The binder covers a mostly helical surface of an HxlR family transcriptional regulator from the Terrabacteria group. Nonpolar side chains make up much of this surface, with acidic ones to the side.

Target sequence: MDVIGGRWRSVILSRLKEGVCRYGELRRRTPGISEKMLSQRLRELERDGLITRRDQGTVPPHVEYELTEEGRSLAPVLQALYDWGVGRAARTGTAIGS

Starting binder, an 87-residue minibinder: SDKKFEKALESLIKFLAKYGDPKVVDDARKAVKEYFKTGKKSDLKAARDAFKALIDNVKKRKPGKRSLAELAAALANALFRIAAAQQ

Modelled complex:
């Protein structure tokens, strides 16, 4: 299991805990993530039932993301794994892959 | 600290308790608590086994939650590995 992959999922869930976000808002609030990685993590979170993707069906497209109840429940677990990975990397000087 | 990982595993159990049989949930809670109390390798195995039993129970009772149960299993496996490495 990729602990750094869990990092981006944890950060995305944390941002959505603060409220519903459009894709562009999430990108601005997750500096350092590539568009490809952000899209991939959002698909994984949606597939796993932790977020809902709402497409308003408009032209131009308007897509929003929001936490499900399951997402609210599991976010602390993802945070704990992320915090451990960051702490271990700092102590050992070993980068944790993403 | 070890309290952080125990709490994370308890949060996973609480999440799964929405879907699992109460007895299986309680067995998992007890096994996790016993491992963090004793630190014994046999208690770690019992906790992992009880957690796996809970995951399997959820998958059987709520087939529509299979994806969430598999995510919870992956998270639990990571947490148990980290806890064991800190002994």
């Amino acid at each position: 299991m990729d602990v750094i992959g869990g990092r981006w999922r944890s950060v995305i869930l944390s941002r959505l805990k603060e409220g519903v976000c459009r894709y562009g808002e999430l990108r601005r609030r997750t500096p350092g993530i590539s568009e490809k990685m952000l899209s991939q993590r959002l698909r994984e979170l949606e597939r796993d039932g932790l977020i809902t993707r709402r497409d308003q069906g408009t032209v131009p497209p308007h897509v929003e993301y929001e936490l499900t109840e399951e997402g609210r429940s599991l976010a602390p677990v993802l945070q704990a794994l992320y915090d451990w990975g960051v702490g271990r990397a700092a102590r050992t000087g070993t980068a944790i892959g993403s | 600290s070890d309290k952080k990982f125990e709490k994370a595993l308890e949060s996973l159990i609480k999440f799964l308790a929405k879907y699992g049989d109460p007895k299986v949930v309680d067995d998992a809670r007890k096994a996790v608590k016993e491992y963090f109390k004793t630190g014994k390798k046999s208690d770690l195995k019992a906790a992992r086994d009880a957690f796996k039993a809970l995951i399997d129970n959820v998958k059987k009772r709520k087939p529509g939650k299979r994806s969430l149960a598999e995510l919870a299993a992956a998270l639990a496996n990571a947490l148990f590995r980290i806890a064991a490495a800190q002994q």

Binder helices 1 and 4 lie against target L74, V77, L78, L81 and W84 and reach the target's acidic D48 and E70. All structures and changes in binding described here are computed predictions, with no measurement to confirm them. Each variant is made from, and compared with, the baseline, meaning the best design so far. Edits always refer to binder residues.

What does L68→D/L71→I do in helix 4?

Result: The variant ranks worse. Both leucines rest against target D48 in the baseline, while the variant has no reliable modelled pose. Aspartate beside D48 would bring negative charges together, a plausible cost, though the isoleucine may also contribute.

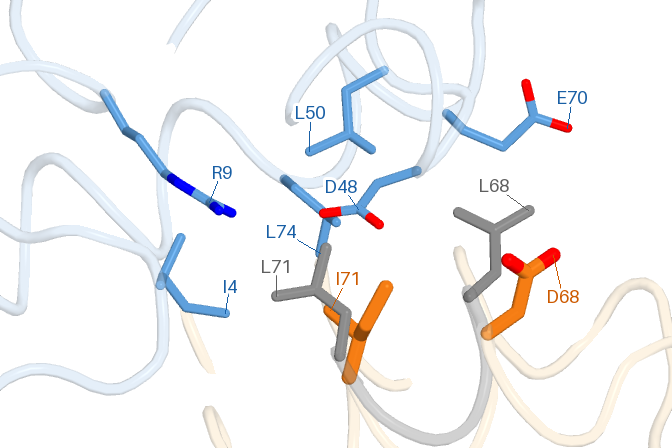
L68→D and L71→I near target R9, D48 and L50, with old side chains gray, new ones orange and target residues blue. Each close-up shows one of several predicted models, with close polar atoms joined by dashes; some don't hold up in repeat predictions, and the text doesn't count them.

How does K65→N/L79→E/Q86→Y compare?

Result: It scores far below the baseline and cannot be placed with confidence. K65, in a loop, and Q86 only graze the target, whereas L79 in helix 4 packs against target L81. Burying a charge against that leucine is the likeliest problem.

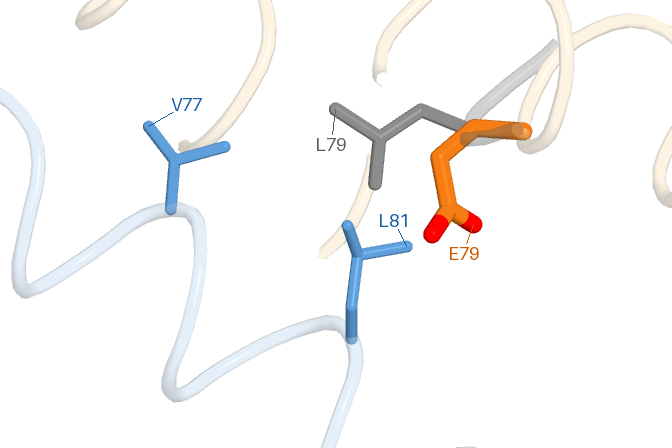
L79→E laid onto the baseline pose, with target V77 and L81.

What follows from A8→Q/F15→Y in helix 1, together with Q86→E?

Result: The predicted effect is about neutral. Q8 reaches target A80, Y15 keeps target E70 but trades L74 for S73, and E86 hydrogen-bonds to target W84. Binder L68 loses its contact with target D48. Gains and losses may cancel, and the baseline stays.

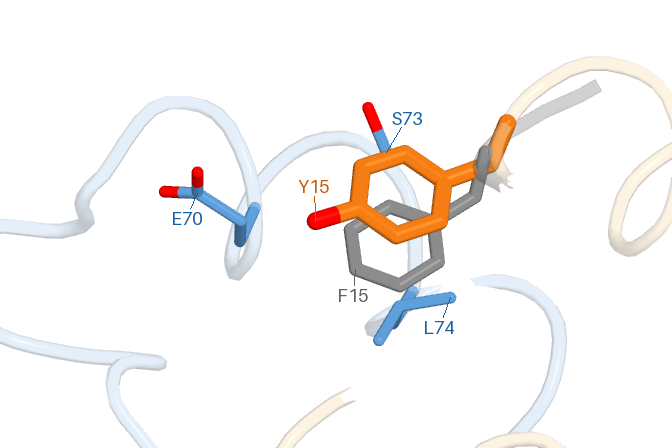
F15→Y beside target E70, S73 and L74.

What is the effect of S11→A/A74→D, in helices 1 and 4?

Result: This pair is expected to enhance affinity and joins the baseline. S11 only brushes target V77, but A11 packs against target P76. Alanine favors helices and suits a nonpolar ring, which may explain the gain. Position 74 goes from grazing target M1 to no lasting contact, so its share is unclear.

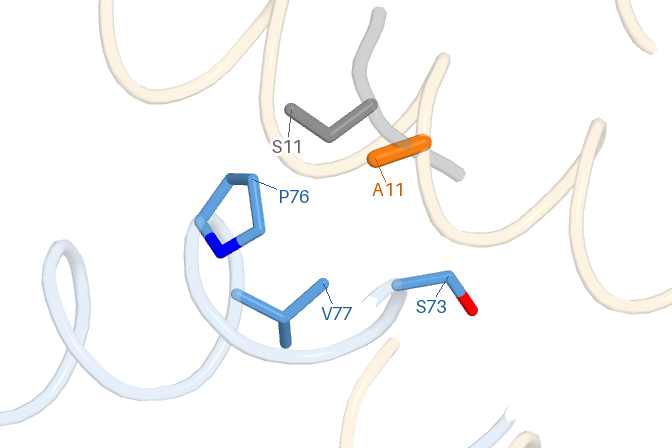
S11→A beside target S73, P76 and V77.

How does K65→M/A78→R fare?

Result: It ranks better, and both edits are kept. A78 in helix 4 scarcely reaches target L81. Arginine lays its long chain against that leucine and hydrogen-bonds to target S10, apparently suiting a spot where nonpolar and polar surfaces meet. M65 gives up a faint touch on target D48, so the contacts point to R78, although it is not tested alone.

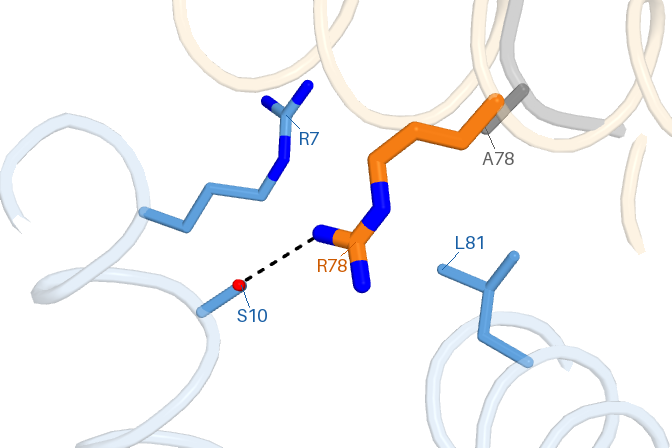
A78→R with target R7, S10 and L81.

What happens with L71→I/I82→S, both in helix 4?

Result: The predicted effect is strongly negative. I71 retains the packing that L71 now makes on target R9 and adds target L13, but binder S67 loses its backbone hydrogen bond to R9. S82 still meets target W84, though a small polar side chain presumably covers the ring less well than isoleucine.

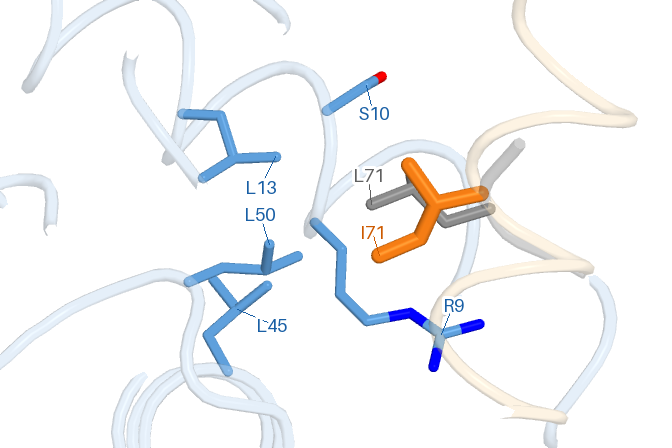
L71→I among target R9, S10, L13, L45 and L50.

Where does K18→Y/L68→Y/I82→V stand?

Result: It falls far below the baseline, with no dependable pose. The edits remove the charge that pairs K18 in helix 1 with target E70, put a bulky ring where L68 meets target D48, and shorten the side chain on target W84. Any of these could be responsible.

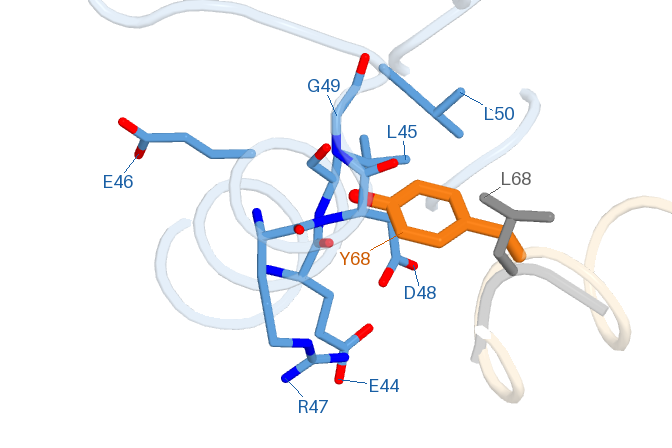
L68→Y laid onto the baseline pose, beside target residues E44 through L50.

What does L12→F/Y19→G do in helix 1?

Result: It is expected to reduce affinity sharply, and the binder's placement becomes uncertain. Phenylalanine may be too large for the space L12 fills against target V77. Glycine cannot make Y19's hydrogen bond to target E70, and it also tends to destabilize helices.

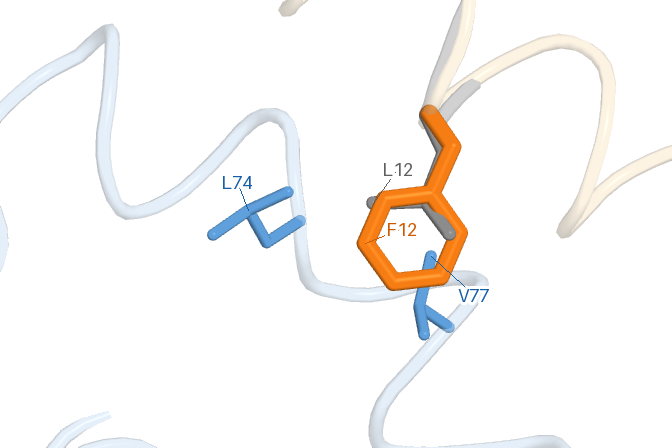
L12→F laid onto the baseline pose, with target L74 and V77.

How does A8→L/R81→Q rank?

Result: It ranks worse. A8 sits against target V77, and L8 extends to target A80 as well, but the whole binder shifts. Binder F15, K18 and L68 pick up target S73, E69 and E70, respectively. Meanwhile binder K4 loses its salt bridge to target D83, A11 leaves target P76, and F15 leaves target L50. Binder position 81 has no steady contact either way, so the leucine may be displacing helix 1, although glutamine here appeared in a neutral variant.

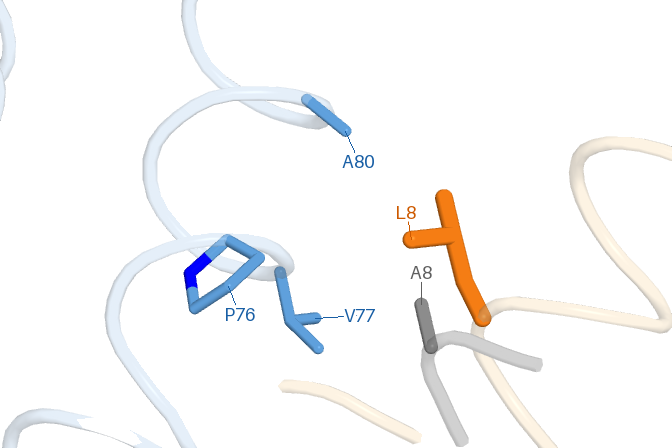
A8→L facing target P76, V77 and A80.

What comes of F5→Y/Y19→R in helix 1, with K41→A in helix 3?

Result: The variant scores above the baseline and replaces it. R19 turns a hydrogen bond with target E70 into a salt bridge, a likely benefit at this acidic edge. Y5 keeps target A80 but loses the packing F5 had on W84, and position 41 makes no steady contact before or after. The gain comes despite the binder's own E70 now lying near the like-charged target D2.

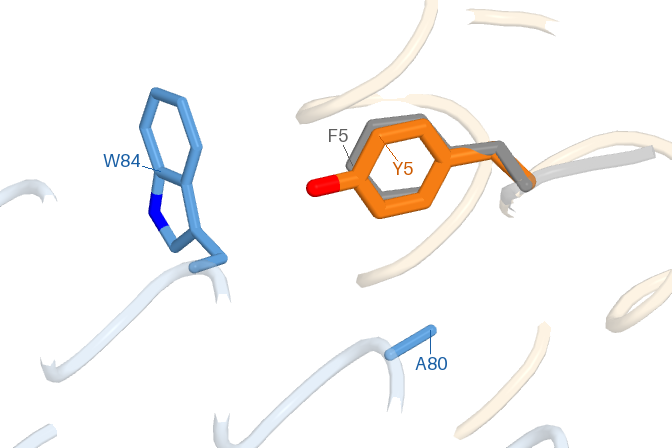
F5→Y with target A80 and W84.

What is the outcome of D74→V/L75→H/R78→S in helix 4?

Result: The predicted effect is large and negative. S78 hardly reaches target L81 and lacks arginine's hydrogen bond to target S10. H75 bonds to S10 instead and touches target V77 and L81, but it brings a polar ring onto the nonpolar surface where leucine sat. V74 loses only glancing contacts with target G6 and R7. Replacing the S10 bond from another position is evidently not enough in this combination.

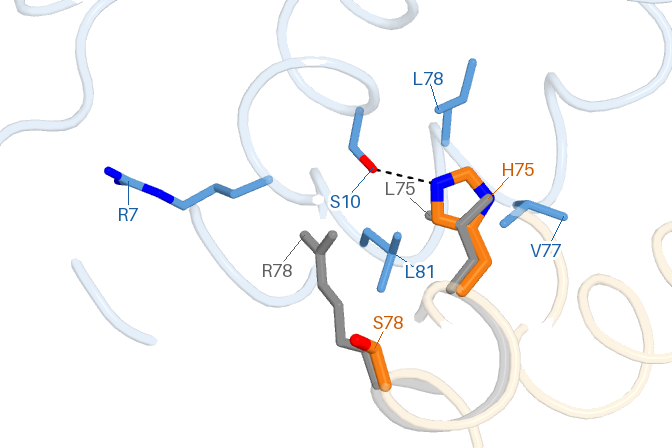
L75→H and R78→S with target R7, S10, V77, L78 and L81.

How does S67→F/L75→T/R78→V compare, in the same helix?

Result: It ranks far worse. S67 hydrogen-bonds to target R9 and D48, while F67, which has no hydroxyl, merely grazes R9. T75 moves from target V77 to L81, V78 loses the bond to target S10 and most of its hold on L81, and binder L79 also comes off L81. Polar anchoring and nonpolar packing seem to suffer together.

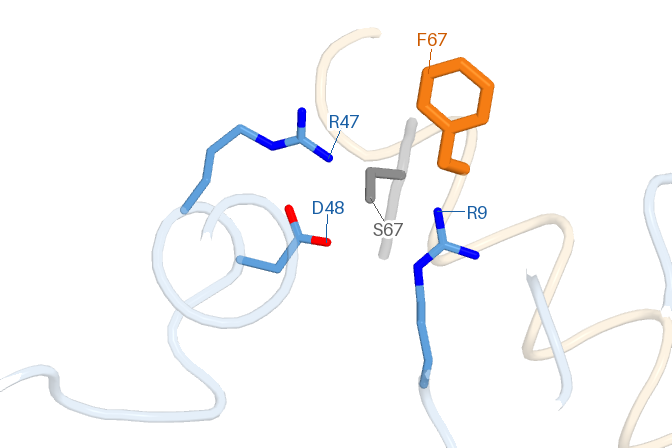
S67→F beside target R9, R47 and D48.

What does E6→Q/E70→D change, in helices 1 and 4?

Result: The variant scores about level with the baseline and is not kept. Position 6 has no steady target contact with either residue. The shorter D70 no longer sits close to target D2 and just brushes target R9, suggesting that the like-charge pairing costs little.

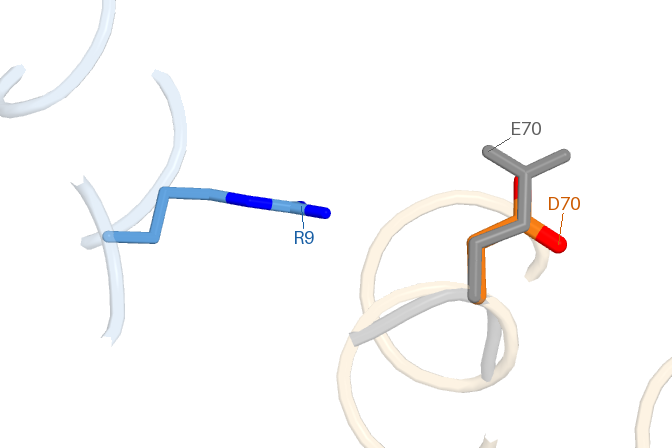
E70→D in the binder, near target R9.

What is predicted for K4→L/L79→F, also in helices 1 and 4?

Result: A large reduction in affinity is expected. K4 packs against target A80 and forms a salt bridge with D83, whereas L4 only leans on D83. F79 adds target A80 to the leucine's V77 and L81. Binder Y5 moves from A80 to pack against and hydrogen-bond with target W84, and binder A8 leaves V77. The lost charge pair, crowding by the ring, or both may outweigh the new contacts.

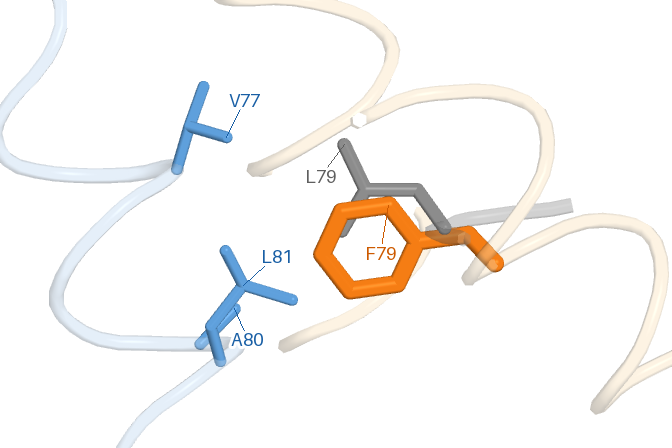
L79→F against target V77, A80 and L81.

How does A8→F/R78→I fare?

Result: It scores far below the baseline, and no trustworthy pose emerges. A large ring may not fit where A8 meets target V77, and isoleucine has no polar tip to reproduce R78's bond to target S10.

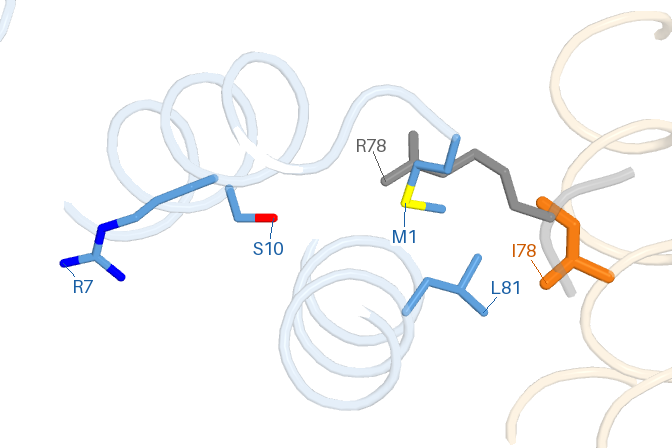
R78→I with target M1, R7, S10 and L81.

What about L71→I/R78→K in helix 4?

Result: This pair ranks far worse. Lysine keeps the positive charge but loses the contacts with target S10 and L81, lying instead near the positive target R7. I71 still packs against target R9, while binder S67 loses a hydrogen bond to it. Charge alone seems not to replace arginine's reach and shape, though I71, present in other poorer variants too, may share the blame.

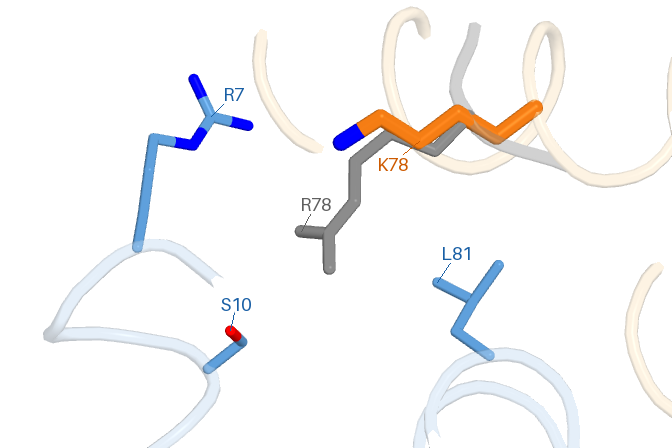
R78→K with target R7, S10 and L81.

What effect does K18→E/L75→I have, in helices 1 and 4?

Result: The predicted effect is markedly negative. Reversing the charge at 18 removes the salt bridge to target E70 and leaves no steady contact. I75 packs against target L81 in place of V77, as threonine did. Both residues branch next to the backbone, which may keep them from filling leucine's place.

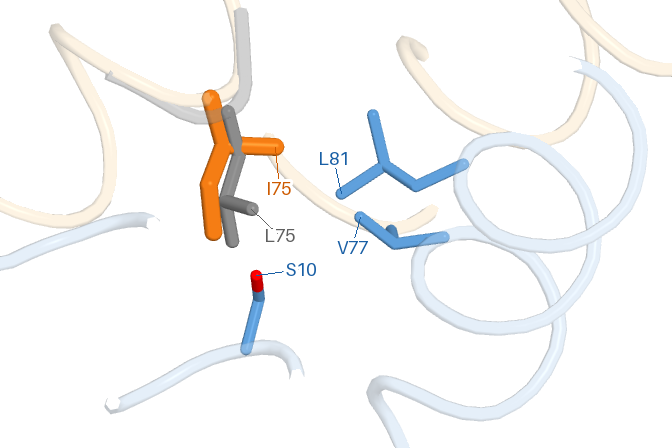
L75→I with target S10, V77 and L81.

Where does S67→G/L79→Q rank, with both edits in helix 4?

Result: It ranks far below the baseline and has no convincing pose. Glycine removes the hydroxyl from the residue that bonds to target R9 and D48. Glutamine puts a polar amide where L79 covers target V77 and L81, so the trouble at 79 may extend beyond charged residues.

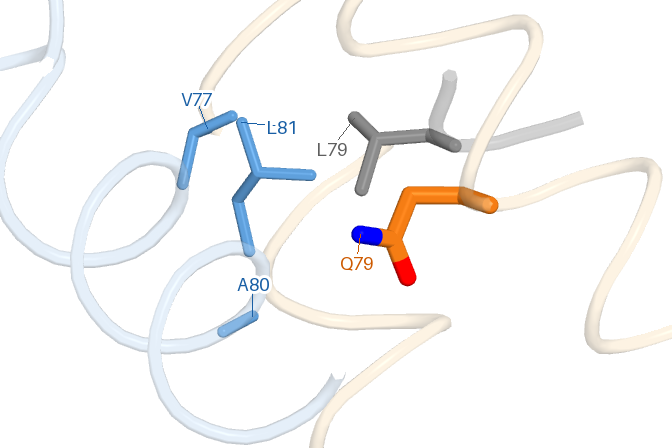
L79→Q with target V77, A80 and L81.

What does L12→Q/L68→M do, in helices 1 and 4?

Result: It is expected to reduce affinity greatly. Q12 still touches target V77, and M68 keeps the packing on target D48 while adding a backbone hydrogen bond. The contacts alone do not explain the drop. One possibility is the cost of burying glutamine's amide against valine.

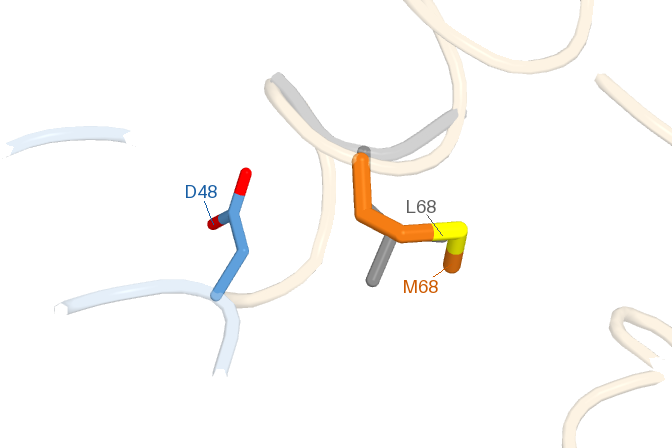
L68→M beside target D48.

The best design overall carries F5→Y/S11→A/Y19→R/K41→A/K65→M/A74→D/A78→R. It ranks far better than the start, and its interface is predicted with confidence.

Final sequence: SDKKYEKALEALIKFLAKRGDPKVVDDARKAVKEYFKTGKASDLKAARDAFKALIDNVKKRKPGMRSLAELAADLANRLFRIAAAQQ

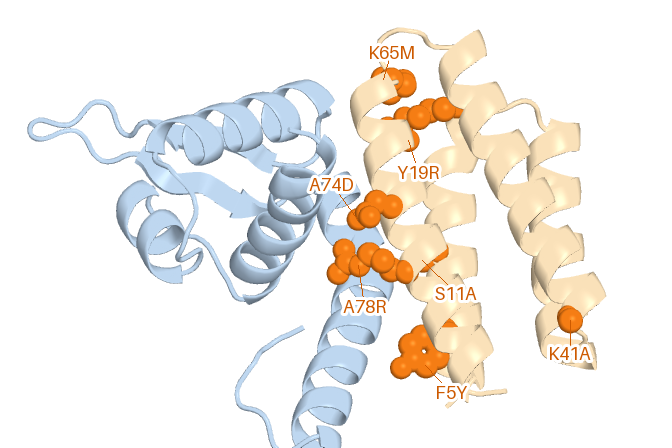
The final complex, with the target pale blue, the binder pale orange and side chains that differ from the start as orange spheres.

Because edits always come in groups, the preference at any single position is an inference. The predictions favor a closely fitted nonpolar center: binder leucines at 12, 75 and 79 over target V77 and L81, I82 on target W84, and F15 against target L50, E70 and L74. Alanines suit binder positions 8 and 11, facing target V77 and P76, and an aromatic residue at 5 lies on target A80.

Around that center, the predictions favor matched polar partners. Binder K4 pairs with target D83, and binder K18 and R19 with target E70. Serine at 67 hydrogen-bonds to target R9 and D48, with leucines at 68 and 71 packed alongside. Arginine at 78 spans target S10 and L81, and every variant that replaces it ranks far worse.

The changes to avoid, by these predictions, are polar or charged residues at 12, 75, 79 and 82, large nonpolar side chains at 8, and aromatic rings at 12 and 79. Isoleucine in place of leucine at 71 or 75 also fares poorly, as do an acid facing target D48 or E70 and the loss of the lysines at 4 and 18. Extra contacts do not reliably improve predicted binding, especially when they disturb those already in place.